# Side-chain changes in a minibinder against an IS110 family transposase

The target is an IS110 family transposase from Prevotellaceae.

Target sequence: MRNDVTIYVGIDFSKEKFNVCLLMEQGVMGESEFSNSKTGYLKLTKWVKNTSELGRSFDSSLVLFCGEHTGTCSIGLCEYIYAKGMKIWLESALKIKYGLGLKRIKDDKADAEMIAYYAKRFYEPGSCALFEPDSADLKT

Starting binder sequence: QNRPATEEEVRRARAYAEALLRGAESGDLKSLLTRENLALLRNRELFLAVFQPLAERGRSSPRVLQALREVFRAALQQ

Backbone model:
């Protein structure tokens, strides 16, 4: 299966906000923070398009988000990303958190950057569990 | 890639991370980007074991942050 993804966005979730890091072939393109709300989701998707610097070459199919499986606090964001035609890979919390350590307090931007690197290194179409809103696995 | 790392591989990853931290500060990183060392980064667990110390120190050291990005780029070319 071909991999069309060129924009990797690492997400570090928290209850009220989330931190993101956008990574492309040339490296880290930007880092930002958004509220965990519909307004924040809209700002995020606009920020992804603008930060990618692709202009008219931008397409939602080029985008993969990656974050840890965090239960219900990430569902709103995941549903929004999916509705925009972008991919979101929810990786095992144990694999990401254990490897990233327990330093999530105060400065979450480094954690989002490591998740972006992880996603770009290990994402393979068809072998990674992408979020789908009809999946019962996200509720349980 | 997705297999559990052995104890020996974990020790090598820890040693490699320490070497990368020293190389970043001294400016001698290129000699550490060997095929043998970069092969460790094909395993998910070892990748994280190497990159986490670099990310931690890179929050306060521009040299370490640059080294992290150079190692990552080299790992992708494997």
């Amino acid at each position: 299966m071909r991999n069309d993804v060129t924009i990797y966005v690492g997400i570090d979730f928290s209850k009220e906000k989330f931190n993101v890091c956008l990574l492309m072939e040339q490296g880290v393109m930007g880092e930002s923070e958004f509220s965990n709300s519909k307004t924040g989701y809209l700002k995020l998707t606009k920020w992804v398009k603008n930060t990618s610097e692709l202009g008219r070459s931008f397409d939602s199919s080029l985008v993969l988000f990656c974050g840890e499986h965090t239960g219900t606090c990430s569902i709103g964001l995941c549903e929004y990303i999916y509705a925009k035609g972008m991919k979101i890979w929810l990786e095992s919390a144990l694999k990401i958190k254990y490897g990233l350590g327990l330093k999530r307090i105060k400065d979450d931007k480094a954690d989002a950057e490591m998740i972006a690197y992880y996603a770009k290194r290990f994402y393979e179409p068809g072998s990674c569990a992408l979020f789908e809103p009809d999946s019962a696995d996200l509720k349980t | 890639q997705n297999r559990p790392a052995t104890e020996e591989e974990v020790r090598r990853a820890r040693a490699y991370a320490e070497a990368l931290l020293r190389g970043a500060e001294s400016g001698d990183l290129k000699s550490l980007l060997t095929r043998e060392n970069l092969a460790l980064l094909r395993n998910r667990e070892l990748f994280l074991a190497v990159f986490q110390p670099l990310a931690e120190r890179g929050r306060s050291s521009p040299r370490v942050l640059q080294a992290l990005r150079e190692v990552f780029r080299a790992a992708l070319q494997q």

All structures and outcomes here are computed rather than measured, with each effect judged by comparing predicted interfaces.

## Phe47Arg

Q: Binder Phe47, in helix 3, rests against target Tyr117, Tyr118, Arg121 and Phe122. How does arginine compare?

A: It ranks far lower, so the starting design remains the parent sequence, the best so far on which each variant is built. The binder can no longer be placed reliably. A positive charge probably suits neither the aromatic patch nor target Arg121.

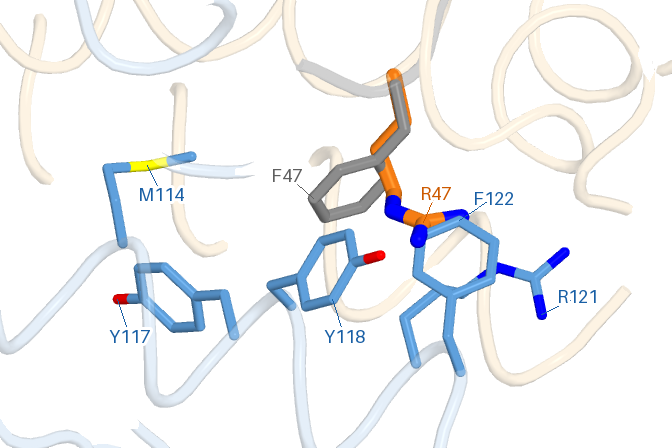
Phe47Arg overlaid on the parent's pose, with the old side chain gray, the new one orange and target residues, including Tyr117, Tyr118 and Phe122, blue. In every panel, a dashed line is a polar contact in that particular model; the text goes by what most predictions agree on, which may be fewer bonds.

## Arg44Glu

Q: Binder Arg44, in helix 3, forms a salt bridge with target Glu91, hydrogen-bonds to Tyr118 and lies against Tyr118 and Phe122, close to Lys95. What does reversing its charge do?

A: The calculation strongly disfavors it and yields no dependable pose. Glutamate would likely repel target Glu91.

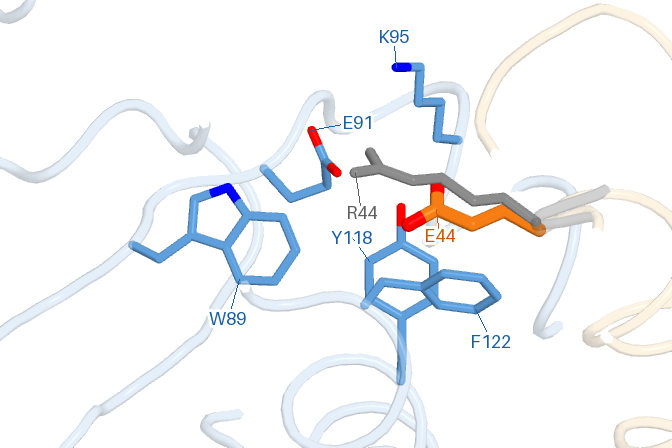
Arg44Glu overlaid on the parent's pose, near target Glu91, Lys95, Tyr118 and Phe122.

## Arg44Phe

Q: Binder Arg44 touches the rings of target Tyr118 and Phe122 as well as Glu91. How does phenylalanine fare there?

A: This variant ranks lower and is dropped. Its placement is uncertain, but a ring presumably cannot replace arginine's polar interactions.

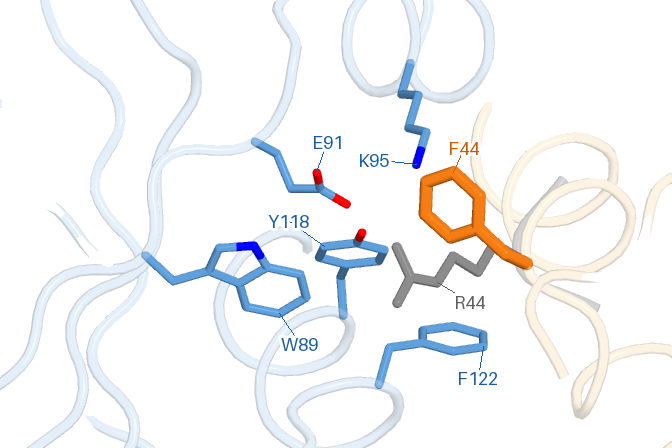
Arg44Phe beside target Trp89, Glu91, Tyr118 and Phe122.

## Phe72Asp

Q: In helix 4, binder Phe72 contacts target Leu23, Tyr117 and Lys120. What happens with aspartate?

A: The change is disfavored, and Phe72 stays. No trustworthy pose emerges. Although aspartate could pair with lysine, it is probably too short and polar to cover this surface.

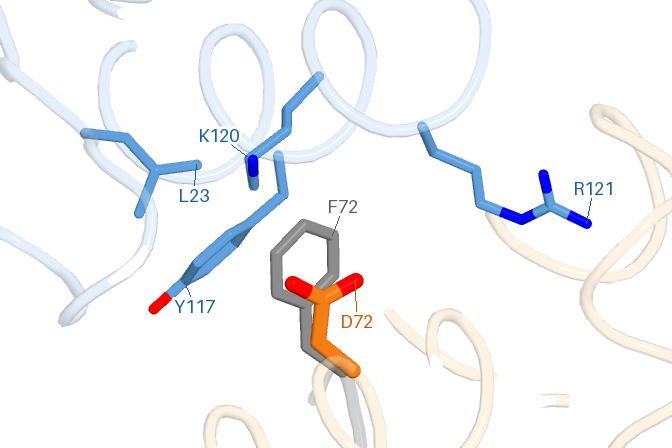
Phe72Asp overlaid on the parent's pose, near target Leu23, Tyr117 and Lys120.

## Gln52Glu

Q: Binder Gln52, in helix 3, only grazes target Lys103 and Met114. Does a negative charge matter here?

A: The ranking is essentially unchanged, and glutamine is retained. Glu52 contacts target Met114 and forms a salt bridge with Lys97, while binder Arg44 loses its hydrogen bond to target Tyr118. Gain and loss may cancel.

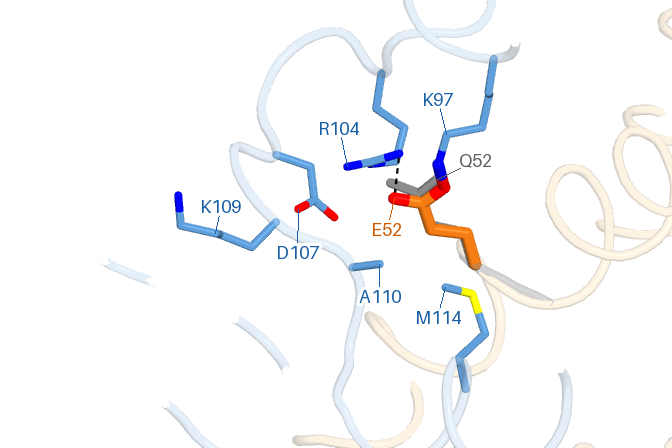
Gln52Glu near target Lys97 and Met114, with the parent overlaid on the new pose.

## Ala49Ile

Q: Binder Ala49, in helix 3, has no consistent contact with the target. What does the larger isoleucine do?

A: It ranks higher and enters the parent sequence. Ile49 reaches target Leu102, and binder Glu56 meets target Ile105, although the hydrogen bond from binder Arg44 to target Tyr118 disappears. Added nonpolar contact is the likely benefit.

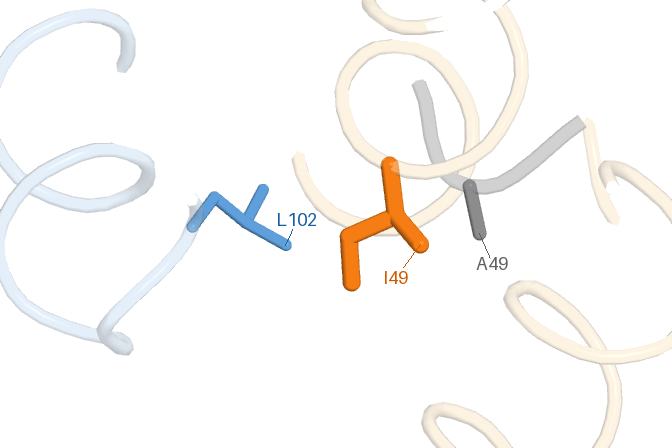
Ala49Ile beside target Leu102.

## Leu65Arg

Q: Binder Leu65, in helix 4, brushes target Glu113. How does arginine fare in its place?

A: The calculation favors it, and it is carried forward. Arg65 forms a salt bridge with target Glu113, while binder Phe72 loses touch with target Leu23. A long, positive side chain seems a better partner for the carboxylate.

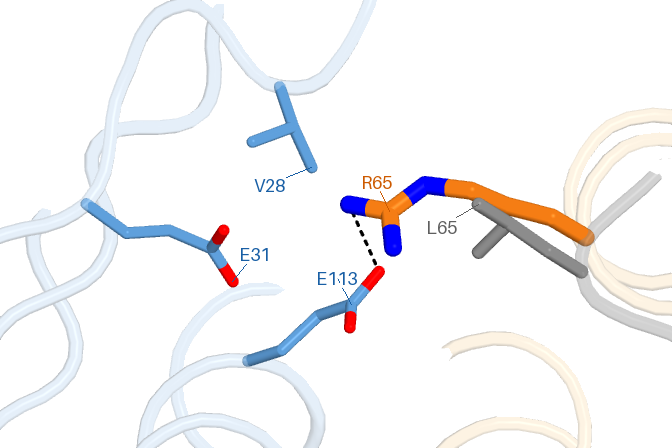
Leu65Arg near target Val28, Glu31 and Glu113.

## Arg14Leu

Q: From helix 1, binder Arg14 hydrogen-bonds to the backbone of target Leu100. What follows from making it leucine?

A: The variant ranks far lower and is set aside. Binder Leu14 and Val10 contact target Tyr98, and binder Ile49 meets target Ile96, but binder Glu45 and Ile49 both lose target Leu100. Arginine's hydrogen bond may help position this target loop.

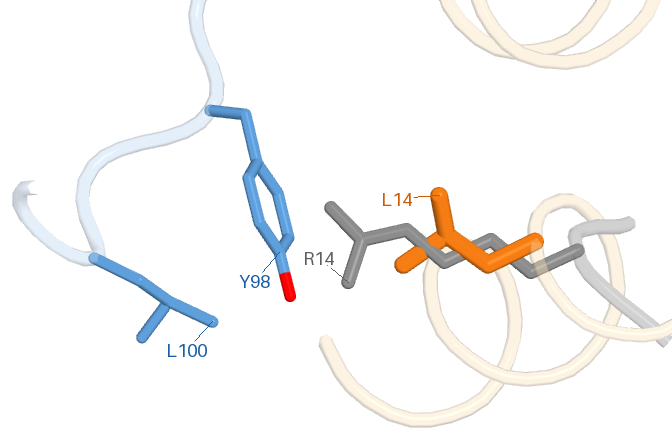
Arg14Leu beside target Tyr98 and Leu100.

## Leu48Ile/Leu68Trp

Q: Binder Leu48, in helix 3, lies against target Met114 and Tyr118, and binder Leu68, in helix 4, against target Tyr117. How do isoleucine and tryptophan fare together?

A: The pair is strongly disfavored, and neither is kept. The binder docks differently, with Ile48 on target Ala93 and Trp68 on target Tyr98 and Met114. Altered branching or added bulk could spoil the fit, but their effects cannot be separated.

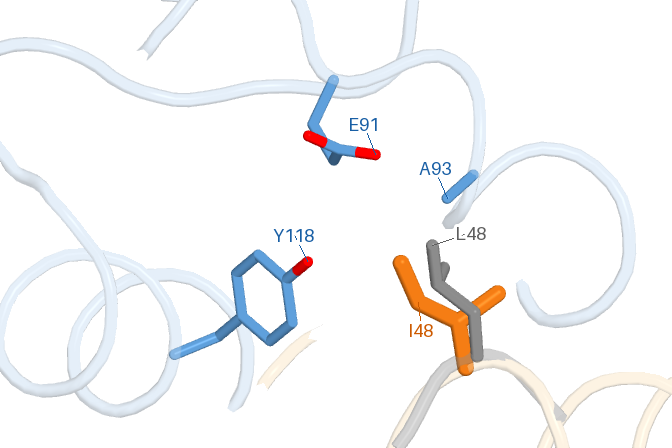
Leu48Ile near target Glu91, Ala93 and Tyr118, with the parent overlaid on the new pose.

## Phe47Leu

Q: Binder Phe47 spans target Tyr117, Tyr118, Arg121 and Phe122. What about leucine, another hydrophobic residue?

A: Leucine ranks far lower, leaving the parent sequence intact. The binder adopts another pose, in which Leu47 touches only target Phe122. The site appears to need the broad, flat ring as well as nonpolar character.

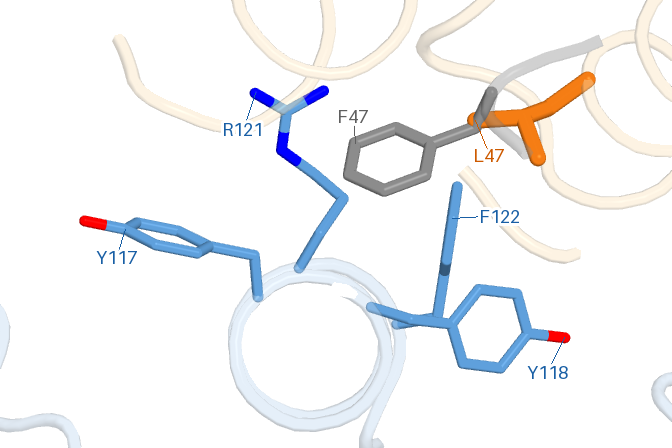
Phe47Leu with target Tyr117, Tyr118, Arg121 and Phe122.

## Ile49Lys

Q: Binder Ile49 now sits against target Leu100 and Leu102. How does lysine compare?

A: Lysine is disfavored, so isoleucine stays. The pose changes, and Lys49 finds no lasting partner. As with alanine, the result suggests that these leucines prefer a sizeable nonpolar neighbor.

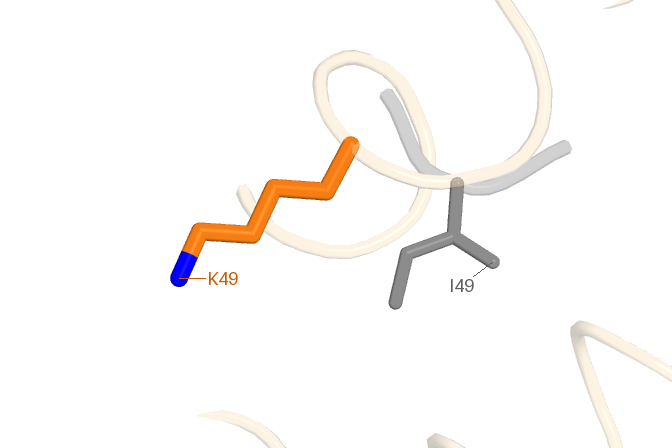
Ile49Lys with the parent overlaid on the new pose and no target residue near enough to draw.

## Gln52Met

Q: In the current parent sequence, Gln52 hydrogen-bonds to the backbone of target Lys103 and touches Ile105 and Met114. What does methionine do?

A: It ranks lower and is not adopted. Met52 contacts target Ala110 and Met114 in a shifted pose. Binder Arg59 loses its salt bridges to target Glu31 and Glu113, while binder Arg69 pairs with Glu113 and binder Phe72 regains target Leu23. Losing the amide's hydrogen bond may allow the shift.

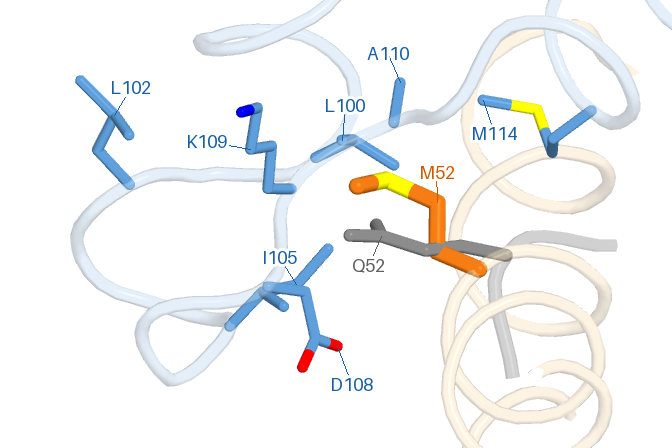
Gln52Met near target Ile105, Ala110 and Met114.

## Arg44Tyr

Q: Binder Arg44 still pairs with target Glu91 and leans on Tyr118 and Phe122. How does tyrosine, a ring with a polar tip, fare?

A: The calculation strongly disfavors it, and arginine remains. Tyr44 keeps the aromatic contacts and adds target Ala93, but the salt bridge is gone and binder Ile49 loses target Leu100. Together with the glutamate and phenylalanine variants, this points to a need for arginine's charged, hydrogen-bonding end.

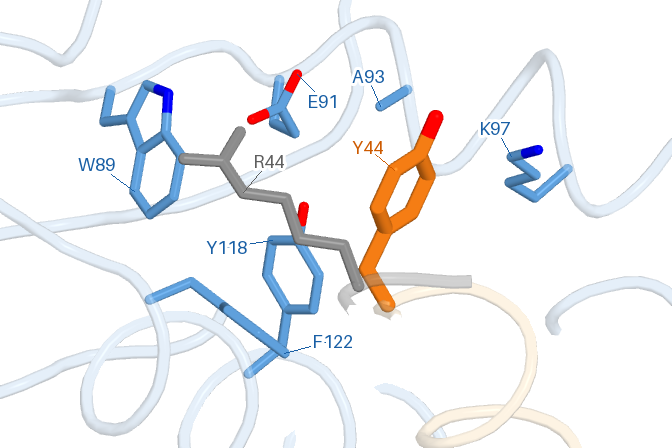
Arg44Tyr among target Glu91, Ala93, Tyr118 and Phe122.

## Leu68Met

Q: Binder Leu68 contacts target Tyr117. What happens with unbranched methionine?

A: This variant ranks higher and becomes the parent sequence. Met68 reaches target Glu113 as well as Tyr117, and the pose shifts. Binder Arg14 and Ile49 gain target Tyr98, and the backbone of binder Leu41 hydrogen-bonds to target Arg121. Meanwhile, binder Glu45 and Ile49 leave target Leu100, and binder Arg59 loses its salt bridge to target Glu31. Methionine's flexibility may let the helices settle more comfortably.

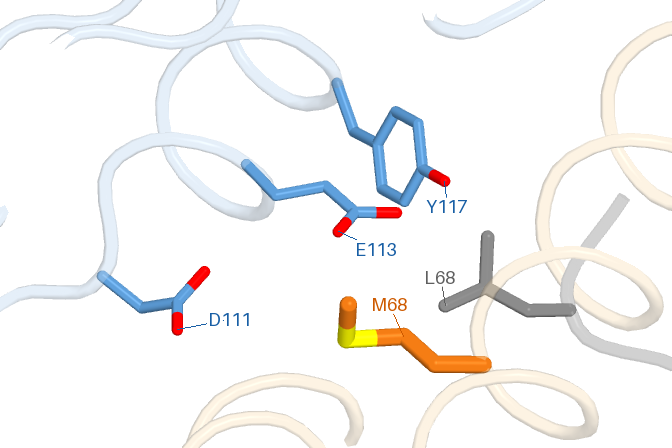
Leu68Met beside target Asp111, Glu113 and Tyr117.

## Phe47Gln

Q: Binder Phe47 remains against target Tyr117, Tyr118, Arg121 and Phe122. How does neutral, polar glutamine compare?

A: It ranks far lower and is discarded. The prediction settles on no reliable pose. Like arginine and leucine, glutamine lacks the aromatic ring that this patch seems to require.

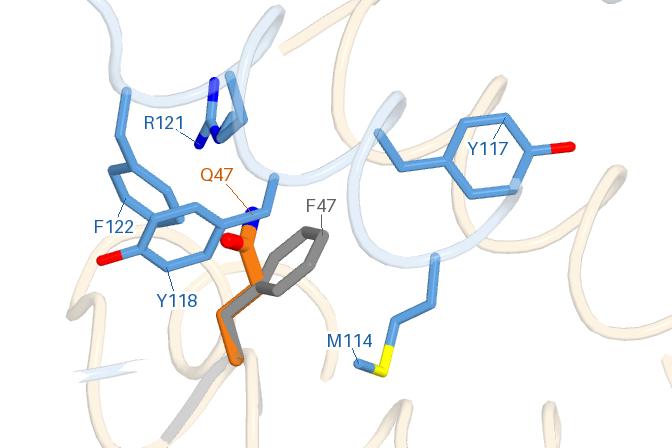
Phe47Gln overlaid on the parent's pose, near target Tyr117, Tyr118, Arg121 and Phe122.

## Arg59Phe/Leu76Glu

Q: Binder Arg59, in helix 3, hydrogen-bonds to the backbone of target Lys109, and binder Leu76, in helix 4, touches target Lys120. What do phenylalanine and glutamate do together?

A: The pair is favored, and both join the parent sequence. Phe59 lies against target Lys109 and Asp111, while Glu76 forms salt bridges with target Lys120 and Arg121. Elsewhere, binder Glu18 meets target Leu100, binder Arg44 hydrogen-bonds to the backbone of target Phe122, binder Leu48 trades target Leu94 for Ala93, and binder Arg14 leaves target Tyr98. The benefit could come from the ring's packing, the charge pairing or both.

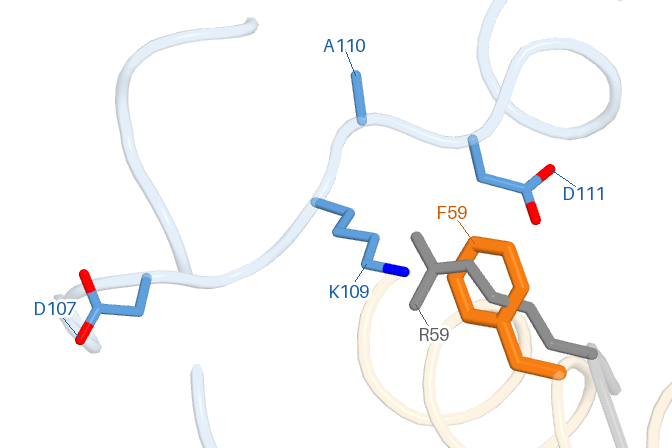
Arg59Phe near target Lys109, Ala110 and Asp111.

## Arg65Lys

Q: Binder Arg65 forms salt bridges with target Asp111 and Glu113. Does switching to lysine matter?

A: The calculation has no clear preference, so arginine is kept. Lys65 makes the same salt bridges, suggesting that positive charge matters more here than the group carrying it.

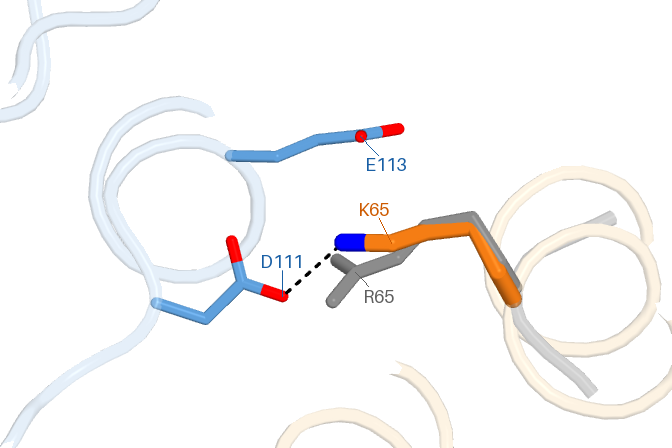
Arg65Lys beside target Asp111 and Glu113.

## The resulting design

The best design carries Ala49Ile/Arg59Phe/Leu65Arg/Leu68Met/Leu76Glu. It ranks far higher than the start, and its interface is predicted with confidence.

Final binder sequence: QNRPATEEEVRRARAYAEALLRGAESGDLKSLLTRENLALLRNRELFLIVFQPLAERGFSSPRVRQAMREVFRAAEQQ

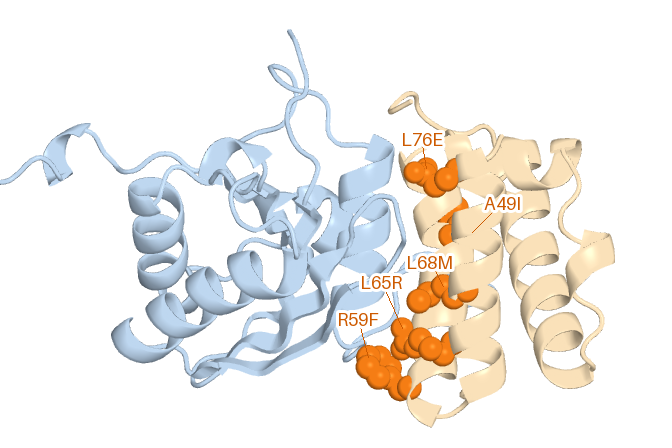
The final complex, with the target pale blue, the binder pale orange and side chains that differ from the start as orange spheres.

## What this target wants from a binder

The predictions favor a nonpolar center on binder helices 3 and 4, covering target Met114, Tyr117, Tyr118 and Phe122. Binder Phe47 appears to need its ring, and Leu48, Phe51, flexible Met68 and Phe72 complete this surface. Arginine is preferred at binder position 44 over every replacement tried. In the final model it lies against target Trp89, Tyr118 and Phe122 and hydrogen-bonds to the Phe122 backbone, so its earlier salt bridge to Glu91 may be only part of its value.

Toward the target loop around Tyr98 and Leu100, the calculation favors hydrophobic isoleucine at binder position 49, a polar residue such as glutamine at 52, and arginine over leucine at 14. At the edges it favors complementary charge, with arginine or lysine at binder position 65 facing target Asp111 and Glu113. Binder Glu76, opposite target Lys120 and Arg121, and binder Phe59 are supported only as a pair.

The predictions argue against removing the ring at binder position 47, replacing Arg44 with an acid or an aromatic residue, putting lysine at 49, methionine at 52 or aspartate at 72, and combining Ile48 with Trp68.